# Designing a minibinder against a YHS domain-containing protein

The binder in this tutorial covers a patch of helices and loops on a YHS domain-containing protein from Ochrophyta. The patch mixes aromatic rings, a methionine and small side chains with a lysine and several acidic groups.

Target sequence: MASAVATHSTDGGIGDVHHVCLTADGLALSGYDATSYFDEDAQQRGPLAGQPGITATHGTATYRFATEANRDRFLANPQNFLPQFGGFCAKAVSENDVYWVNAKTFLIQDGKLLLFYDMEGGANTKDFWLDSKRRWDDGSHPQGSDVATRLRAAETYWKAGPPPVKQEGGGVQPTSK

Starting binder, 63 residues: SVRNINPAEYIRVGPMYVKLEGGSVTIAVSRSDLRRLSPIEREILDFLIEKAERAEIVPIPEQ

The binder's second helix lies against the target's K91, E95, D97, Y99, Y117, A123 and F128, while its first and second strands reach the target's M119. Mutations always name binder residues, and each mutant is built from and compared with the best design so far. All structures and changes in binding are computed, and none has been confirmed by measurement.

## The second helix and the first strand

The binder's V13 rests on the target's M119. Its E43 forms a salt bridge with the target's K91, lies against F128 and sits near the like charge of E95. Does V13S/E43Q make this a weaker binder?

Prediction: Yes, weaker. S13 hydrogen-bonds to the target's Y117, while Q43 hydrogen-bonds to K91 and E95 and touches F128 and W136. These bonds may not repay the loss of a salt bridge and a nonpolar contact, though either mutation could be responsible.

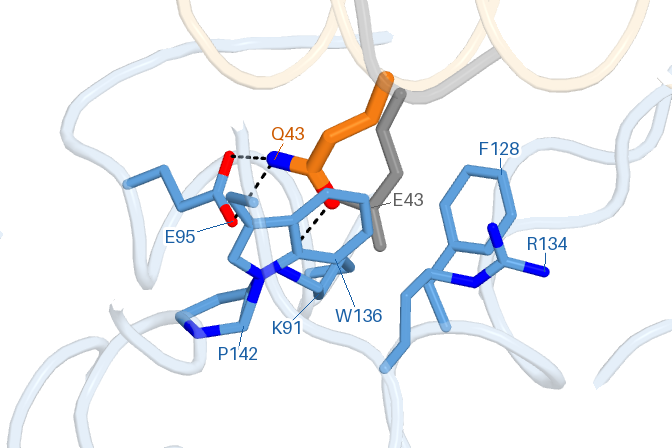
E43Q, with the old side chain in gray, the new one in orange and target residues, including K91, E95, F128 and W136, in blue. In every panel, a dashed line is a polar contact in that particular model; the text follows the consensus of the predictions, so the two can differ.

Next to E43, the binder's I44 sits against the target's Y117 and A123. Does E43A/I44T leave the target bound more firmly than the starting design does?

Prediction: No, far less firmly. The mutant cannot be placed reliably on the target. Removing the salt bridge while making a hydrophobic neighbor smaller and more polar plausibly deprives the helix of too much support.

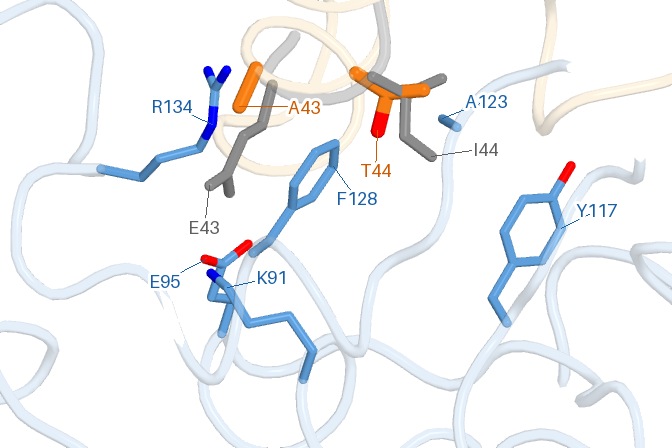
E43A/I44T laid onto the earlier design's pose, near the target's K91, Y117, A123 and F128.

Is E43S alone, which shortens the partner of the target's K91 and removes its charge, likely to harm binding?

Prediction: Yes, likely harmful. Again the pose is too uncertain to read contacts from. Together with the preceding mutants, this suggests that glutamate's reach and charge are useful here, despite the target's nearby E95.

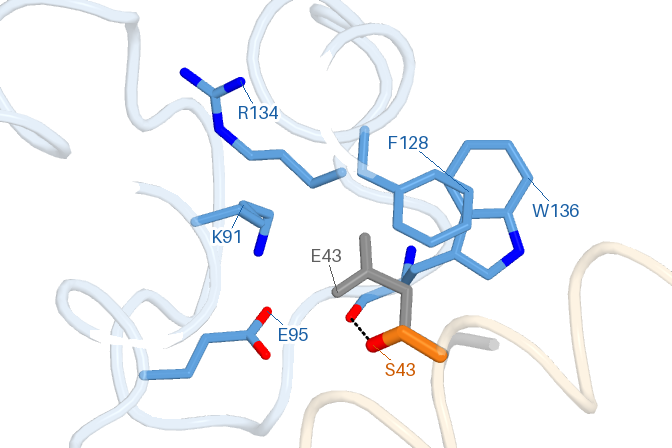
E43S beside the target's K91, E95 and F128.

On the first strand, the binder's R12 only grazes the target's Y117 and Q173. If we swap in R12Q, does the binder hold on any differently?

Prediction: Not really; about the same as before. Q12 brushes the target's W100, Y117, Q167 and E168, so neither side chain seems to contribute much. The starting design stays.

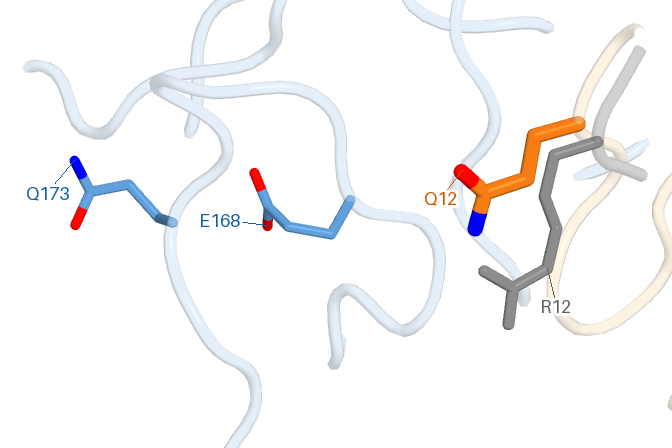
R12Q with the target's E168 and Q173.

## Along the binder's helices

In the second helix, P39 makes only glancing contact with the target's E95, and F47 lies on the target's A123 and F128. Does P39R/F47Y weaken binding?

Prediction: No, it strengthens it, and this mutant becomes the best design so far. R39 meets the target's D138, Y47 keeps the old ring's contacts, and the binder's G14 gains a backbone hydrogen bond to the target's Y99. Arginine may suit the acidic surroundings, but neither mutation can be credited separately.

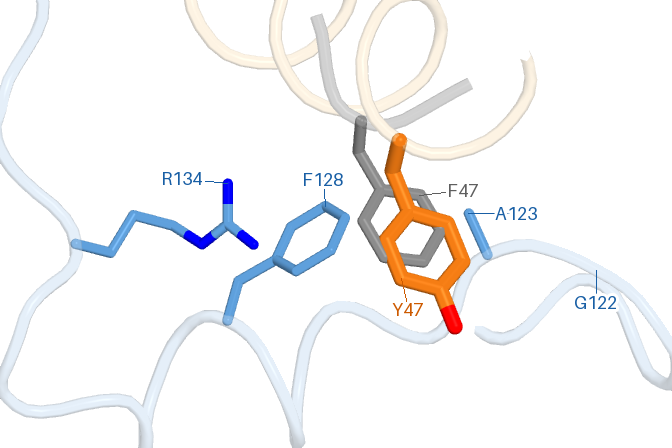
F47Y beside the target's G122, A123, F128 and R134.

L34, in the binder's first helix, has no lasting contact with the target. Would L34Y give a firmer hold than the best design so far?

Prediction: No, a less firm one. Tyrosine makes no steady contact either, so the interface contacts do not explain the loss.

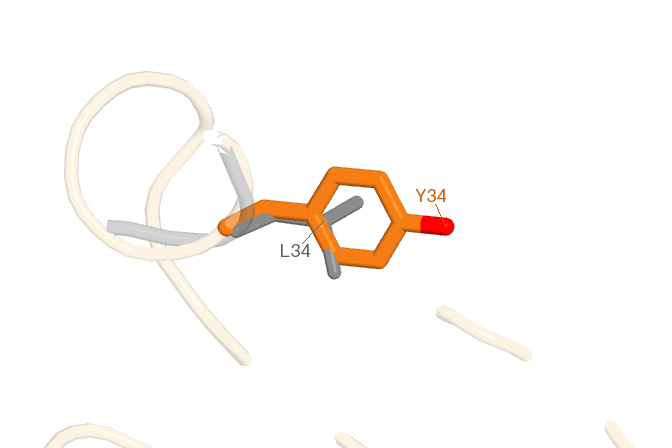
L34Y, with the old binder laid onto the new pose and no target residue close enough to draw.

The binder's E41 leans on the target's Y99 and hydrogen-bonds to it, but is also close to the negative D97. Is the charge reversal E41K likely to be harmful?

Prediction: No, likely neutral. K41 forms a salt bridge with the target's D97 and still touches Y99. The binder's I44 gains contact with the target's T125, while its I40 loses contact with Y99. Gains and losses may cancel in this setting, and the mutation is not adopted here.

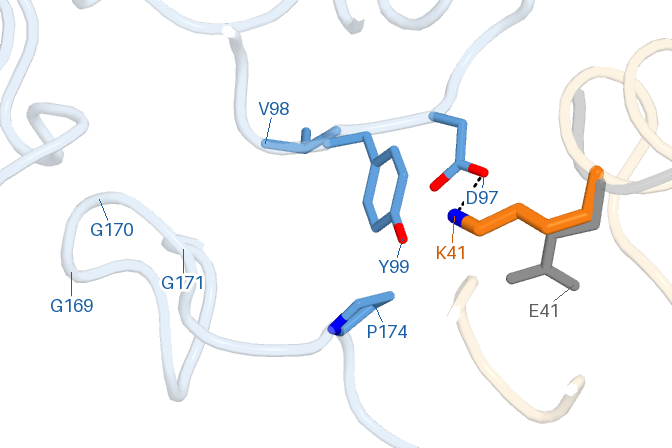
E41K near the target's D97, V98 and Y99.

## Around the target's A92 and Y99

The binder's I40 touches the target's A92, D97 and Y99 and has a backbone hydrogen bond to E95. If we swap in I40F, does the hold change?

Prediction: Yes, the binder holds on better, and I40F is carried forward. F40 keeps those contacts and also reaches the target's C89, K91, Y117 and T125. The binder's R39 now meets the target's E95, and its I44 meets T125. The broad ring probably fills a hollow that isoleucine leaves partly empty.

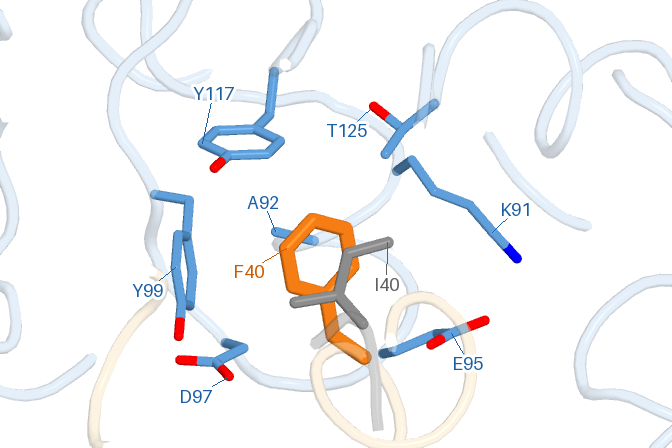
I40F among the target's K91, A92, E95, D97, Y99, Y117 and T125.

With F40 in that hollow, the binder's R39 lies against the target's E95 and W136. Does R39I/F40A make a weaker binder?

Prediction: Yes, a far weaker one. No dependable pose emerges. Cutting the ring down to a methyl group would be expected to empty the hollow, although losing the arginine may also contribute.

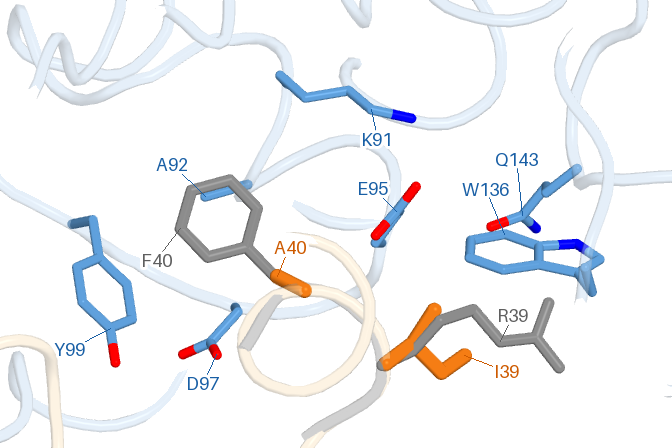
R39I/F40A laid onto the earlier design's pose, near the target's A92, E95, Y99 and W136.

Leucine is hydrophobic too, and closer in size to the ring that spans the target's C89, Y99 and Y117. Does F40L leave the target bound more firmly?

Prediction: No, less firmly. L40 touches only the target's K91, A92 and Y99. Elsewhere, the binder's I44 loses the target's T125 and its L48 loses M119. New contacts, including a salt bridge from the binder's R12 to the target's E168, apparently do not compensate. Size and shape seem to matter as well as hydrophobicity.

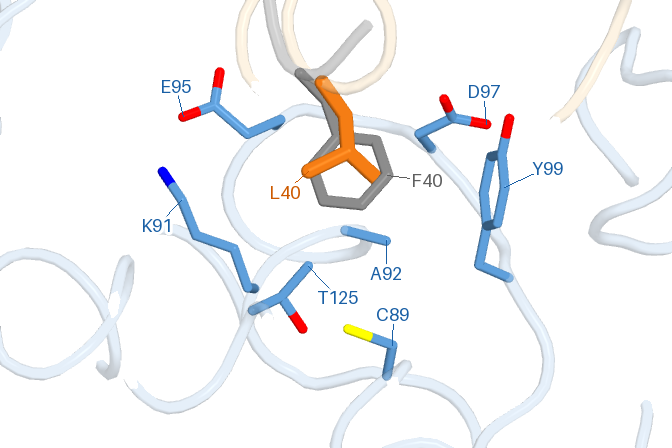
F40L among the target's C89, K91, A92, Y99 and T125.

In the best design so far, V13 touches the target's Y117 and M119, and S38, in the loop before the second helix, hydrogen-bonds to the target's D97. Is V13Y/S38Y likely to harm binding?

Prediction: Yes, likely very harmful. The mutant's placement is uncertain. Tyrosine may be too bulky for one or both sites, and the serine's hydrogen bond is given up.

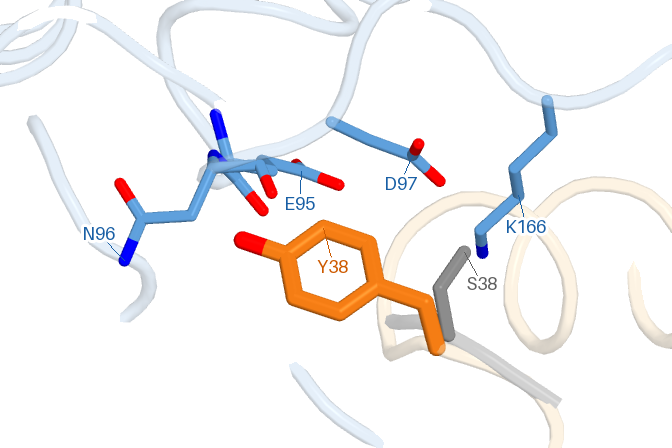
S38Y laid onto the earlier design's pose, beside the target's E95, N96, D97 and K166.

G14, in the loop after the binder's first strand, has only faint contact with the target's Y99 in the current model. Does swapping in G14E alter the hold?

Prediction: Yes, it loosens it. E14 makes a backbone hydrogen bond to the target's Y99 and rests on W100, which does not account for a loss. Perhaps the loop needs glycine's flexibility, or another negative charge is unwelcome.

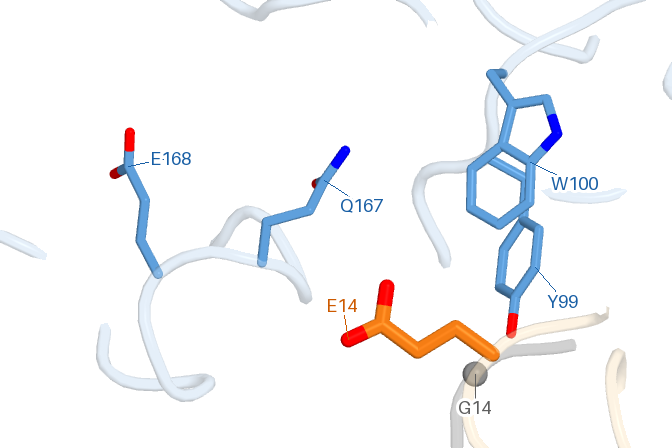
G14E near the target's Y99, W100, Q167 and E168.

Back in the hollow lined by the target's C89, A92, Y99 and Y117, does replacing the ring with a small amide, F40N, weaken binding?

Prediction: Yes, greatly. N40 hydrogen-bonds to the target's K91 and touches A92, but the ring's other contacts disappear, as does that between the binder's I44 and the target's T125. A hydrogen bond seems a poor substitute for filling this space.

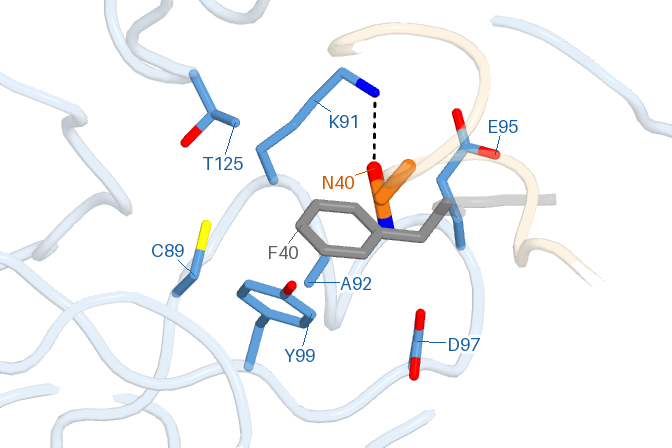
F40N among the target's C89, K91, A92, Y99 and T125.

## Facing the target's E95 and D97

The binder's R39 lies along the target's E95 and W136. Does R39K, which keeps the positive charge, bind the target more firmly?

Prediction: No, about as firmly. K39 retains contact with the target's E95 but not W136, suggesting that the latter adds little. Arginine stays.

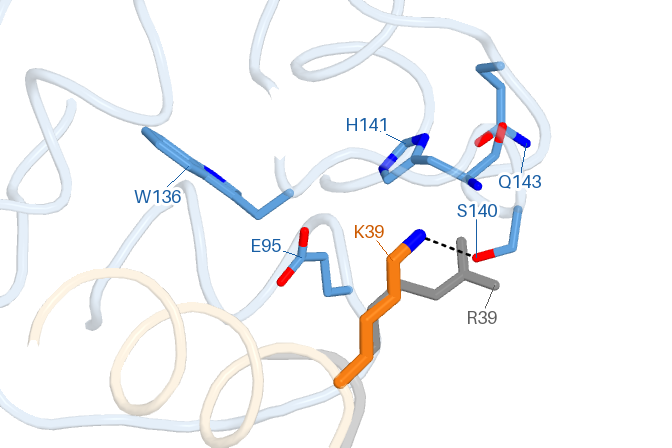
R39K near the target's E95, W136 and S140.

The binder's E41 still hydrogen-bonds to the target's Y99 and sits near D97, and it now also forms a salt bridge with the target's K166. With F40 in place, is E41K likely to be harmful?

Prediction: No, likely beneficial, and it joins the best design so far. K41 pairs with the target's D97 and stays against Y99. The binder's S38 settles against D97 and its F40 against the target's E95, while its V13 loses Y117.

The same mutation is predicted to be neutral alongside I40, which loses its contact with the target's Y99. F40 keeps that contact, which may be why turning repulsion into attraction pays off here.

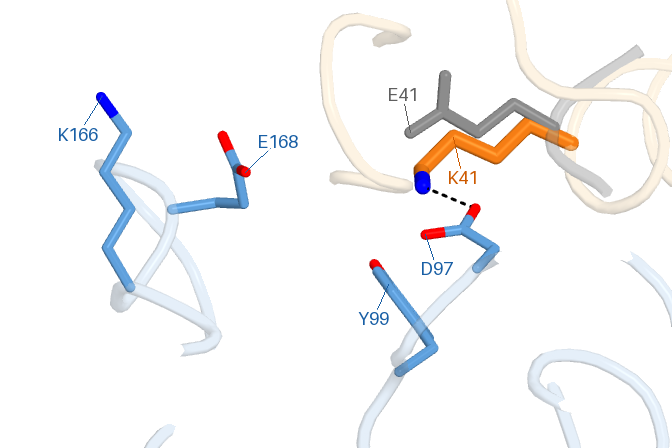
E41K with the target's D97, Y99, K166 and E168.

## Binder positions beside and beyond the interface

R42 belongs to the binder's second helix but has no persistent target contact. If we swap in R42Y, does the binder hold on any differently?

Prediction: Yes, it holds on far less well. Y42 has no stable contact either, yet the binder shifts on the target. The effect appears indirect, and the contacts do not reveal its cause.

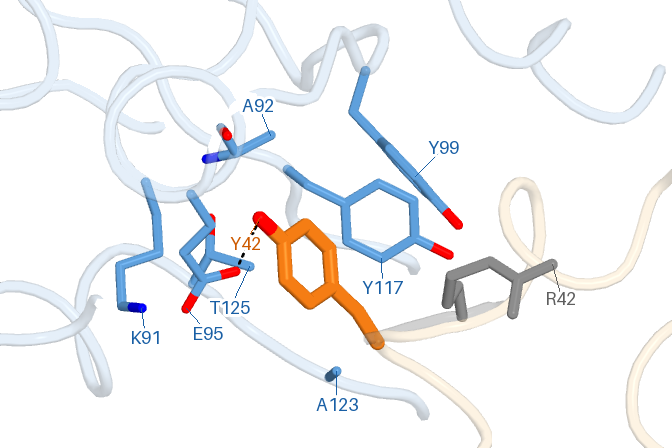
R42Y, with the old binder laid onto the new pose and target residues including K91, E95, Y99 and Y117.

R35, in the binder's first helix, also lacks a regular partner on the target. Does R35E make a weaker binder?

Prediction: No, binding is essentially unchanged. E35 finds no partner, and the binder's R39 loses contact with the target's E95 at no evident cost. R35 is retained.

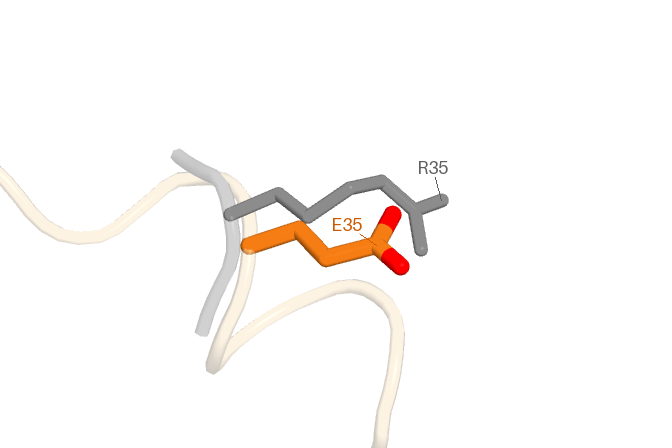
R35E, with no target residue near enough to draw.

P59 lies in the binder's fourth strand, without steady contact with the target. Would P59E give a firmer hold?

Prediction: No, much the same hold. Glutamate does not engage the target either, which probably explains the indifference, and proline stays.

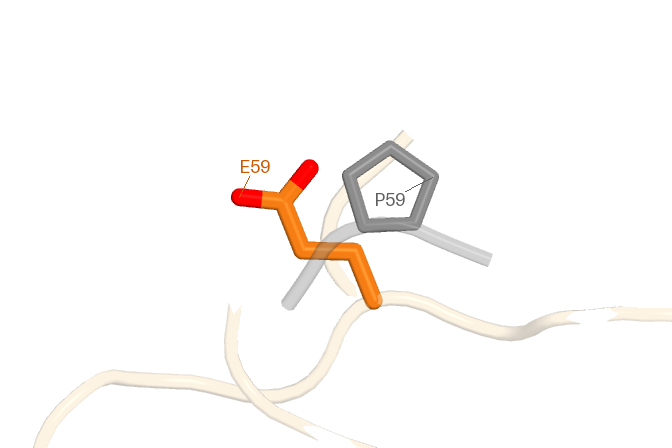
P59E, with no target residue within drawing range.

Neither L45 in the binder's second helix nor E62 near its C terminus touches the target consistently. Is L45M/E62D likely to harm binding?

Prediction: No, likely neutral. The replacements make no steady contacts, though the binder's I44 loses the target's A123. Both preserve the side chain's general character, which may be why they are tolerated. Neither is kept.

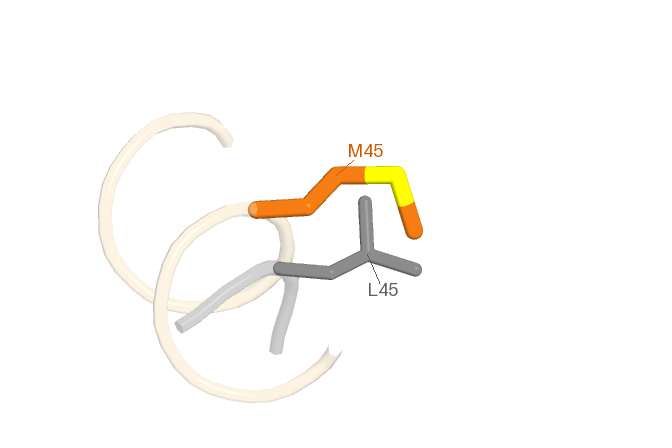
L45M, with no target residue close enough to show.

## The interface as a whole

The best design overall carries P39R/I40F/E41K/F47Y. It is predicted to bind far better than the starting design, and its interface is modelled with confidence.

Final sequence: SVRNINPAEYIRVGPMYVKLEGGSVTIAVSRSDLRRLSRFKREILDYLIEKAERAEIVPIPEQ

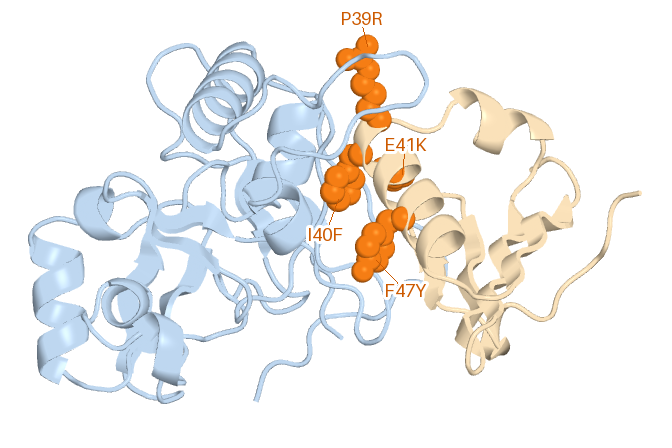
The final complex, with the target in pale blue, the binder in pale orange and the side chains that differ from the start as orange spheres.

The predictions favor a binder whose second helix carries the interface. At position 40 they favor phenylalanine, filling the space among the target's C89, K91, A92, Y99, Y117 and T125; aliphatic side chains do less well, and asparagine much less well. Around that ring they favor complementary charges: lysine at 41 facing the target's D97, a benefit seen only with F40 present, and glutamate at 43 facing the target's K91. Arginine and lysine serve about equally at 39.

Farther along the helix, the favored design keeps I44, Y47 and L48 as nonpolar or aromatic cover for the target's Y117, M119, A123 and F128, with V18 also resting on M119. It retains the small S38 for a hydrogen bond to the target's D97, and glycine at 14.

The predictions argue against shrinking F40, removing the charge at 43, placing glutamate at 14, or putting tyrosines at 13 and 38 together. They also disfavor tyrosine at 34 or 42, so a binder position without target contacts cannot be assumed free to change.